User: The target is a bacterial DUF924 domain-containing protein, and the design is a 92-residue minibinder.

Target sequence: MSLMHSERLEEQALSVKLFQKLGLEDNLKFAKHHRDIVKKFGRFPHRNTLLGRKNTVADTQYLASKEAFTG

Starting design: SMSPAEARRALRRRARRKLRGARRAWRRTKRIHRAGGITREEFRLARRLLFQLYADRFVMAIANIGGGLLSRAELQRIDRRFKRRARRLLNQ

This is the structural model for those sequences.
Amino acid sequence: MSLMHSERLEEQALSVKLFQKLGLEDNLKFAKHHRDIVKKFGRFPHRNTLLGRKNTVADTQYLASKEAFTG
Amino acid sequence: SMSPAEARRALRRRARRKLRGARRAWRRTKRIHRAGGITREEFRLARRLLFQLYADRFVMAIANIGGGLLSRAELQRIDRRFKRRARRLLNQ
């Protein structure tokens, strides 16, 4: 689990650089936000429903916040 | 509040929109690669990252629209269908 999260974070940093190089601005914006979520939580809270995984308190606060990305 | 039927329709609209976005991004990536603007390794990485990005974008739509309205099994089927379509698109 921790190795997967570490690899995904490294890939997310690479995605920001690559999308910037490609001029894919919408993708760049989302990639930065996705990176920040994974960095803060060590997970992607939006997957909890599909995984049957319980929200932590932090997950619940994020998903209810006005800052939550809707896709 | 949203009904299950409305949630399904909204998710179908979101899936189509995301697939259109993925297609546009992929076309630009291929164009730049053909022009020599990125390496073969960067091209392969871009394909993988676009898949992961759009899959996670659609997962957000599933959570926001379908959570609490559609069963987990149905949401999983919707997710798998989206991923199959995105993967097919990015292999073109």

How does the design sit?

Expert: All structures and binding outcomes here are computed by a model, with nothing measured experimentally. The binder's second helix supplies most of the interface, covering target Leu18, Phe19, Phe30 and His46 and forming salt bridges with target Glu11, Lys21, Asp26 and Arg47. Its first helix rests on target Leu22 and Leu24 and reaches Thr70 and Gly71, while its third meets target Leu50.

User: Taking this as the baseline, what happens with binder Leu49 to Ile, Ala61 to Leu and Arg72 to Gln?

Expert: The variant is predicted to be neutral, so the baseline stays. Ile49 keeps target Ser15 and Phe19 but loses Glu11. Leu61 reaches target Gly71, and Gln72 shifts a hydrogen bond from the backbone of target Leu51 to that of Leu50.

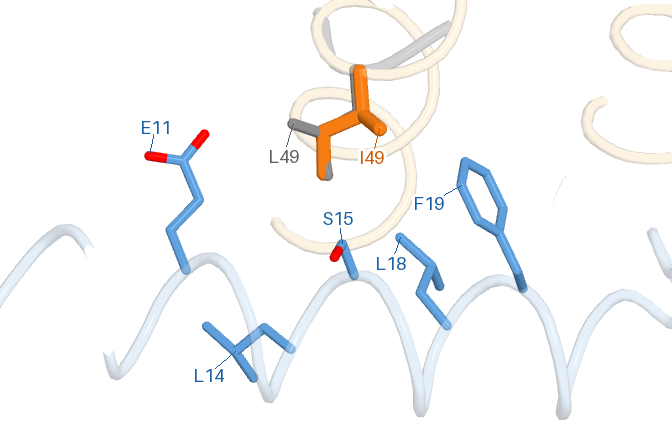
Binder Leu49 to Ile near target Glu11, Ser15 and Phe19, with the old side chain gray, the new orange and target residues blue. Throughout, dashed lines are the polar contacts of just the one model drawn; the text follows the consensus of the predictions, so the two can differ.

User: Ala46 to Trp with Met60 to Asn?

Expert: This pair is computed to be unfavorable and is dropped. Trp46 extends beyond target Leu18 to Lys21 and Leu22, which binder Ile38 loses, suggesting crowding. Asn60 gives up target Phe30 and Phe44 while hydrogen bonding to Phe69's backbone.

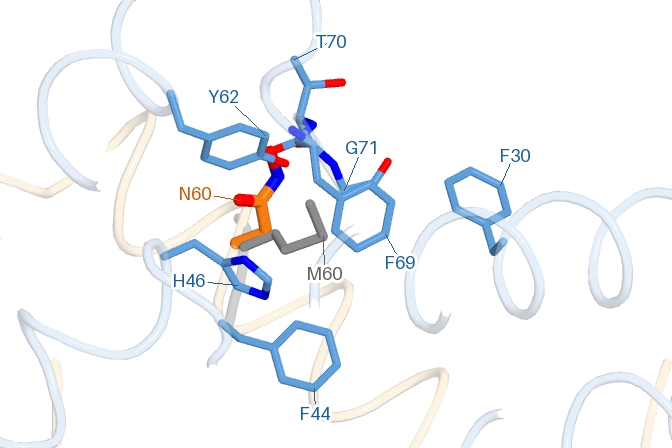
Met60 to Asn near target Phe30, Phe44 and Phe69.

User: What about Arg14 to Thr and Asp56 to Leu?

Expert: They are predicted to be neutral, leaving the baseline unchanged. Thr14 loses the hydrogen bond to target Thr70. Leu56 forfeits polar links to target His34 and Arg47, though new hydrophobic contact with Phe30 may compensate.

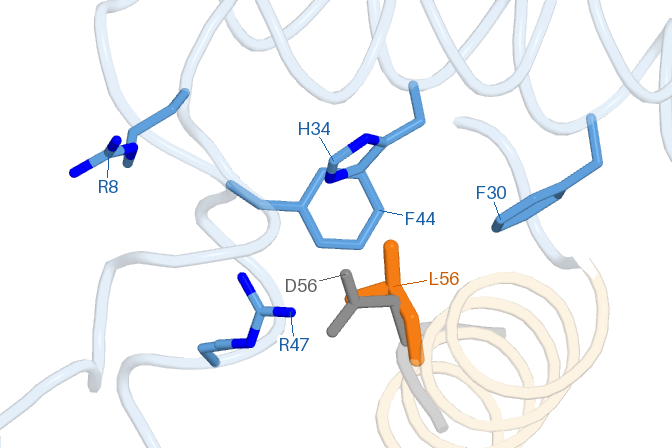
Asp56 to Leu near target Phe30, His34 and Arg47.

User: Lys18 to His and Met60 to Trp?

Expert: The prediction is neutral, and neither is kept. His18 lets go of target Gly71, while the bulkier Trp60 exchanges target Phe30 and Phe44 for Tyr62 and Leu63.

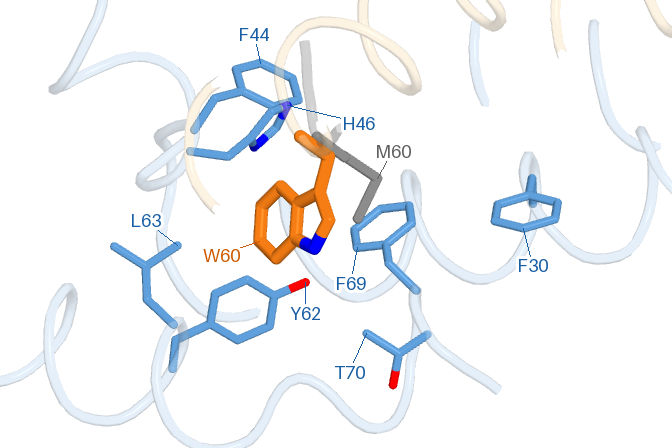
Met60 to Trp near target Phe30, Tyr62 and Leu63.

User: How do Leu53 to Asn and Val59 to Ala fare?

Expert: They are predicted to be beneficial and enter the baseline. Asn53 leaves target Phe30 and Ala31 but hydrogen bonds to both the backbone and side chain of Asn27, which leucine's side chain cannot do. Ala59 only grazes target His46, Arg47 and Leu50, where valine rested. The amide pairing plausibly helps, though neither substitution is isolated.

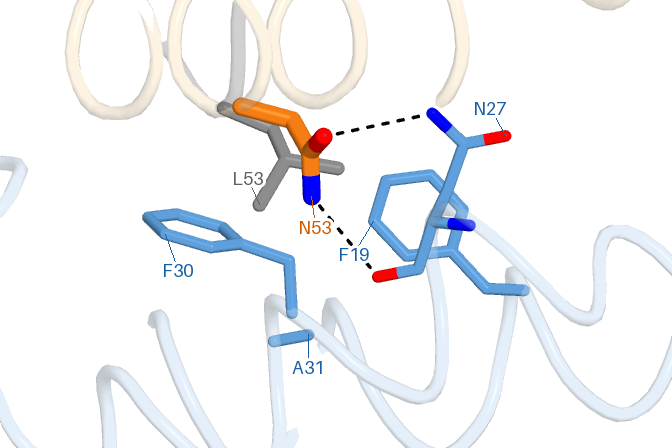
Leu53 to Asn near target Phe19, Asn27 and Phe30.

User: Arg28 to Leu with Leu49 to Gln?

Expert: No change is computed, so the baseline holds. Leu28 stays against target Leu24 without arginine's hydrogen bond to Leu22. Gln49 hydrogen bonds to target Glu11 and Ser15 but loses Leu14.

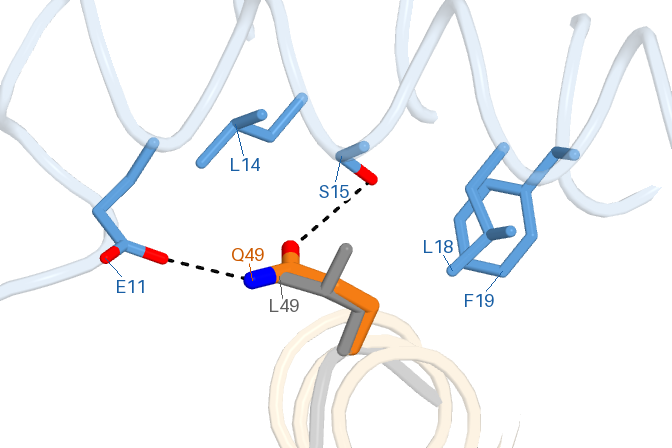
Leu49 to Gln near target Glu11, Leu14 and Ser15.

User: And Arg28 to Asn, Leu49 to Met and Met60 to Asn?

Expert: This variant is predicted to be neutral and is set aside. Asn28 hardly reaches target Leu24, Met49 loses target Leu14, and Asn60 again trades aromatic contacts for a hydrogen bond to target Phe69. That trade seems tolerable, pointing toward Trp46 as the earlier problem.

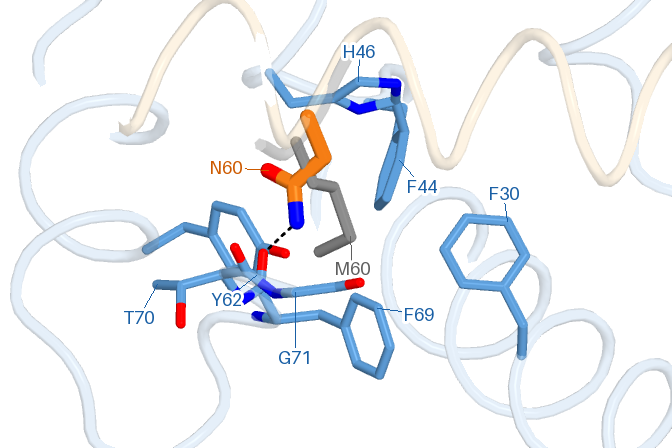
Met60 to Asn near target Phe30, His46 and Phe69.

User: Ile32 to Leu and Arg72 to Phe?

Expert: These are predicted to be neutral and are not retained. Leu32 meets target Leu22 just as isoleucine does. The Phe72 ring spreads across target Thr49 through Gly52, but broader contact brings no net gain.

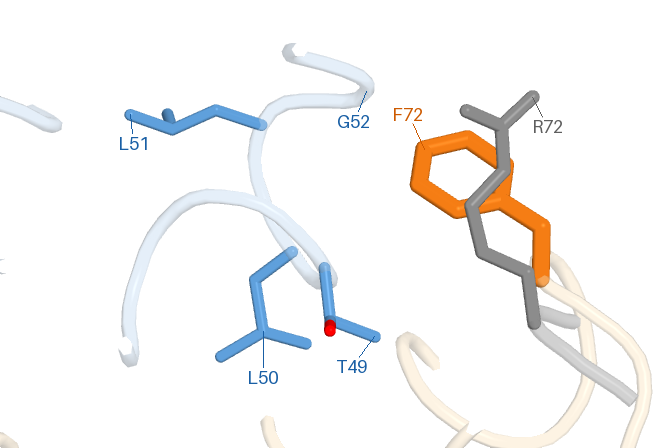
Arg72 to Phe near target Thr49 through Gly52.

User: What comes of Leu49 to His with Met60 to Glu?

Expert: The combination is computed to be favorable and becomes the baseline. His49 keeps leucine's contacts, adds target Leu18, and hydrogen bonds to target Glu11 and Ser15. Glutamine makes those bonds without a gain, so the ring's wider packing may matter. Glu60 retains only target His46, yet could also contribute.

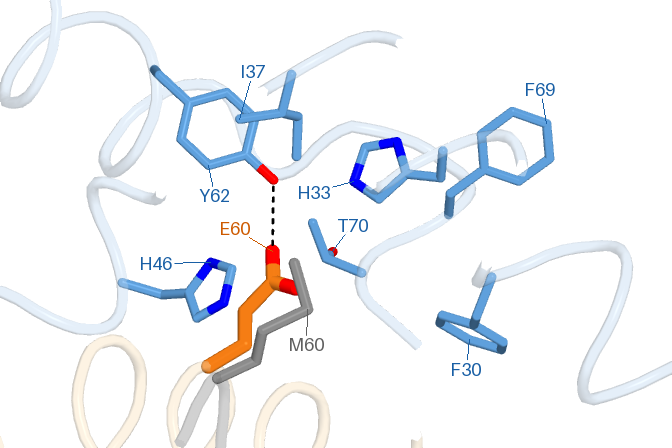
Met60 to Glu near target Phe30, His33 and His46.

User: Ile32 to Leu again, now with Leu50 to Asn?

Expert: The predicted effect is deleterious, so both are discarded. Leu32 still touches target Leu22, but binder Asn50 withdraws from target Phe19, and the first helix loses contacts. Since Leu32 appears in a neutral variant, the likelier cause is losing a hydrophobic partner for Phe19.

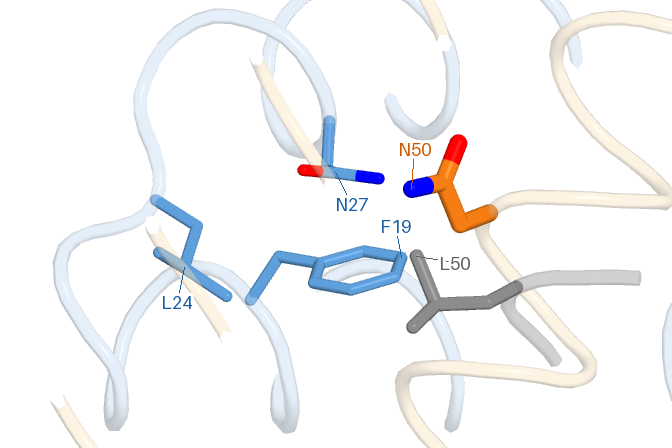
Leu50 to Asn near target Phe19, Leu24 and Asn27.

User: Ile32 to Thr, Asn64 to Ala and Gly66 to Ala?

Expert: Together they are predicted to be beneficial, and all carry forward. Thr32 keeps target Leu22, Ala64 settles against target Thr70, which asparagine only brushes, and position 66 stays off the target. These contacts explain little, though the alanines may steady the second helix.

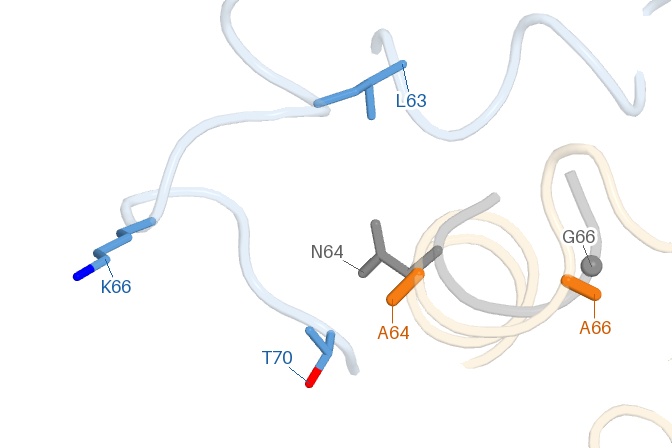
Asn64 to Ala and Gly66 to Ala near target Leu63, Lys66 and Thr70.

User: What about Arg57 to Glu and Gln76 to Arg?

Expert: That variant is computed to be unfavorable, and the baseline stands. Arg76 preserves glutamine's backbone hydrogen bond to target Leu50. Glu57 loses the salt bridge to target Asp26 and puts like charges close together, the more probable cost.

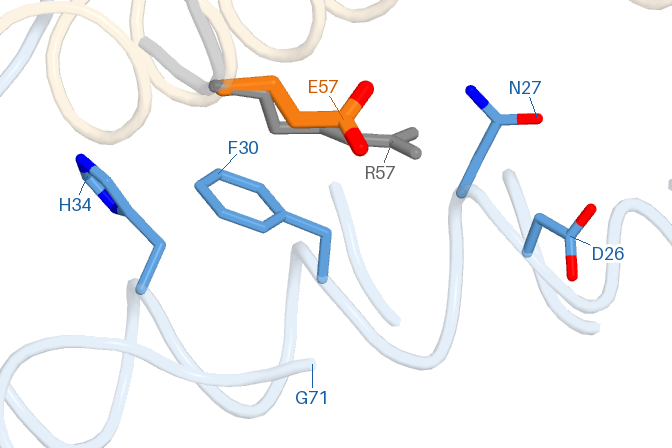
Arg57 to Glu near target Asp26 and Phe30.

User: Ile38 to Arg with Glu60 to Ala?

Expert: Both are left behind, as the pair is predicted to be deleterious. Arg38 abandons target Lys21 and Leu22. In the current baseline, Glu60 hydrogen bonds to target His34 and touches His46 and Phe69 through Gly71, nearly all of which alanine loses. The binder shifts position, and either substitution could be responsible.

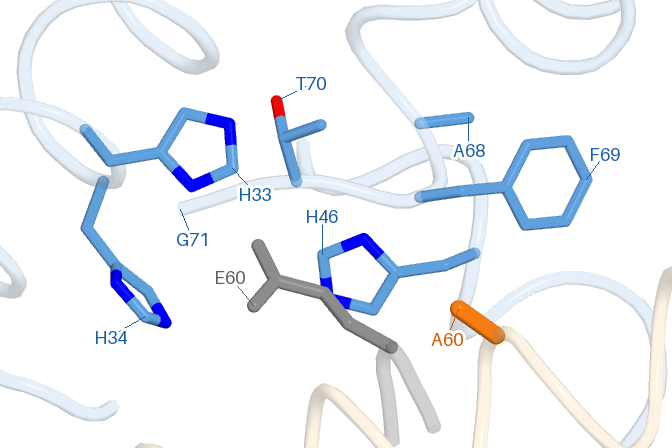
Glu60 to Ala near target His34, His46 and Phe69.

User: Arg14 to Gln, His49 to Leu and Leu75 to Met?

Expert: The set is computed to be unfavorable and is not adopted. Gln14 releases target Thr70, and Met75 meets target Thr49. Leu49 loses the hydrogen bonds to target Glu11 and Ser15 and contact with Leu18, which supports a role for histidine without proving it.

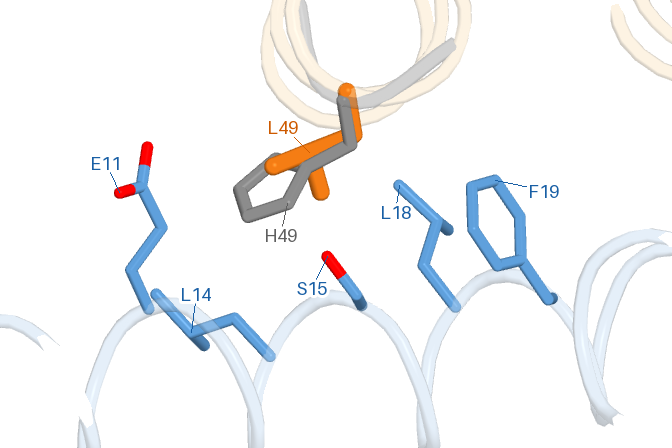
His49 to Leu near target Glu11, Ser15 and Leu18.

User: How about Leu19 to Phe, Leu75 to Gln and Lys83 to Glu?

Expert: These are computed to be favorable and join the baseline. Binder position 19 stays off the target, and Gln75, like leucine, only skims target Thr49 and Leu50. Glu83 forms a salt bridge with target Arg47, where lysine has no lasting contact. That charge match is a plausible reason, though it is not isolated.

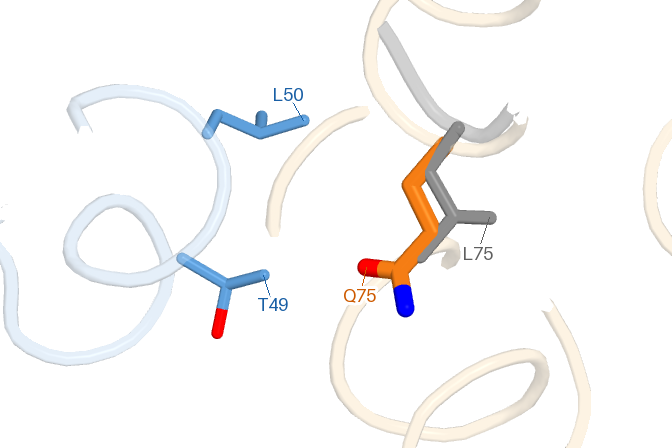
Leu75 to Gln near target Thr49 and Leu50.

User: Thr29 to Val, Ala46 to Met and His49 to Arg?

Expert: They are predicted to be strongly deleterious, so the baseline remains. Val29 keeps target Leu22. Arg49 forms a salt bridge with target Glu11 but loses Leu14, Leu18 and the Ser15 hydrogen bond. Met46 reaches past target Leu18 to Phe19, while binder Ile38 loses target Leu22, again suggesting crowding.

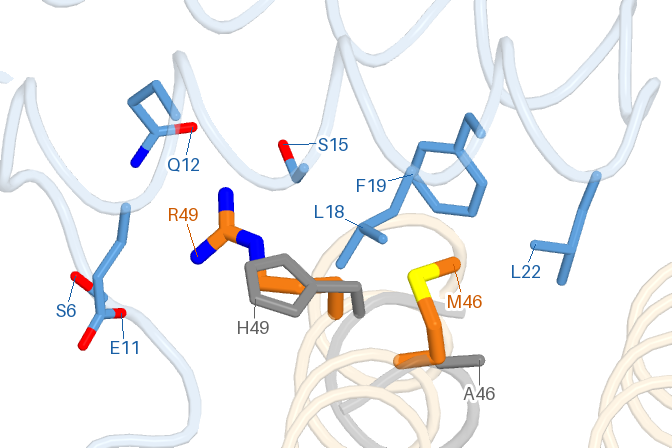
His49 to Arg and Ala46 to Met near target Glu11, Leu18 and Phe19.

User: Ala46 to Met with Arg57 to Leu?

Expert: This is computed to be highly unfavorable and is dropped. The model cannot place the variant reliably, so its contacts are unknown. Methionine may overfill alanine's space beside target Leu18, and leucine cannot replace arginine's salt bridge to target Asp26.

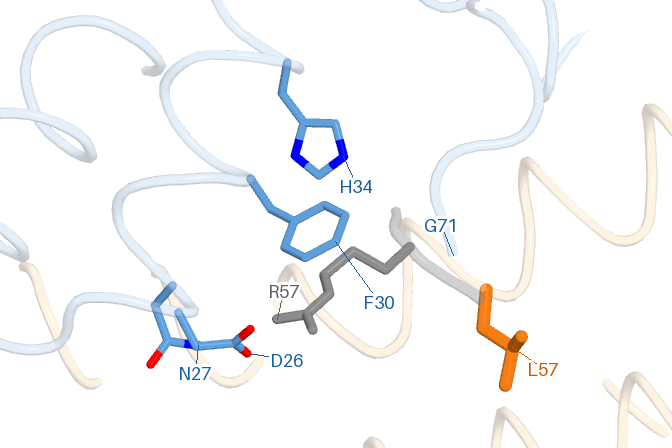
Arg57 to Leu near target Asp26 and Phe30, with the variant laid onto the baseline's pose.

User: Ala25 to Arg, Ala59 to Met and Gln76 to Asn?

Expert: A large deleterious effect is predicted, with no trustworthy binding arrangement, and none is kept. The baseline's alanines sit against target Leu24 and Arg47 respectively, where longer side chains might clash. The shorter Asn76 might miss target Leu50's backbone.

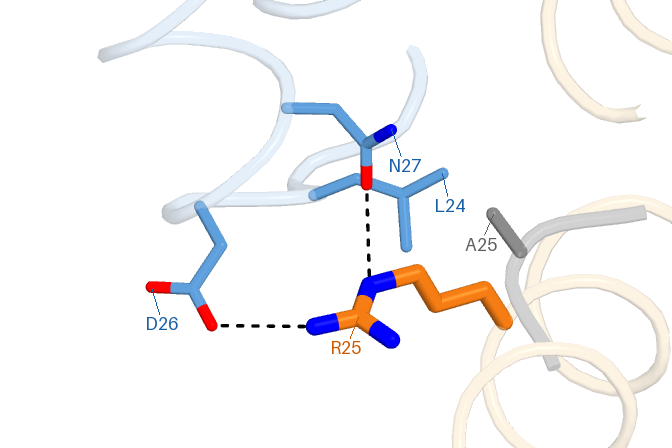
Ala25 to Arg near target Leu24, Asp26 and Asn27.

User: Which design is best overall?

Expert: The baseline carrying Phe19, Thr32, His49, Asn53, Ala59, Glu60, Ala64, Ala66, Gln75 and Glu83 is predicted to be far better than the start, with a confidently modelled interface.

Final design: SMSPAEARRALRRRARRKFRGARRAWRRTKRTHRAGGITREEFRLARRHLFQNYADRFAEAIAAIAGGLLSRAEQQRIDRRFERRARRLLNQ

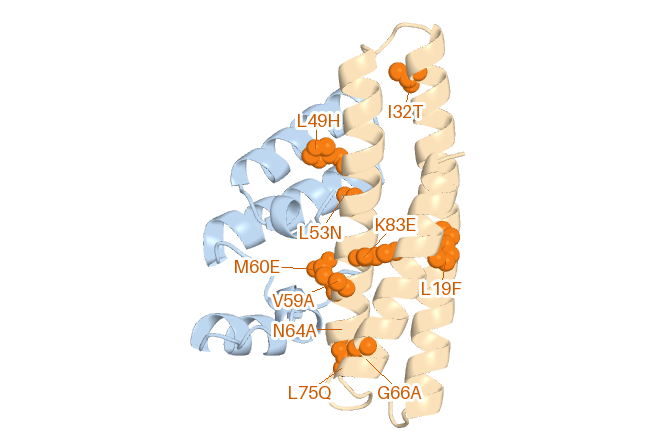
The final complex, with the target pale blue, the binder pale orange and substituted side chains as orange spheres.

User: What does this target want from a binder?

Expert: The predictions favor a second helix combining close packing with well-placed polar groups: His49 at target Glu11 and Ser15, Asn53 at target Asn27, and Glu60 at target His33, His34 and Thr70. They favor complementary charges, with binder Arg57 opposite target Asp26 and binder Glu83 opposite target Arg47. Hydrophobic binder Ile38 and Leu50 suit target Leu22 and Phe19, respectively.

They disfavor bulk at binder position 46, and possibly at 25 and 59, along with losing the positive charge at 57 or making 38 and 50 polar. Binder positions 28 and 72 look tolerant. Because every variant combines substitutions, each single-position preference remains an inference.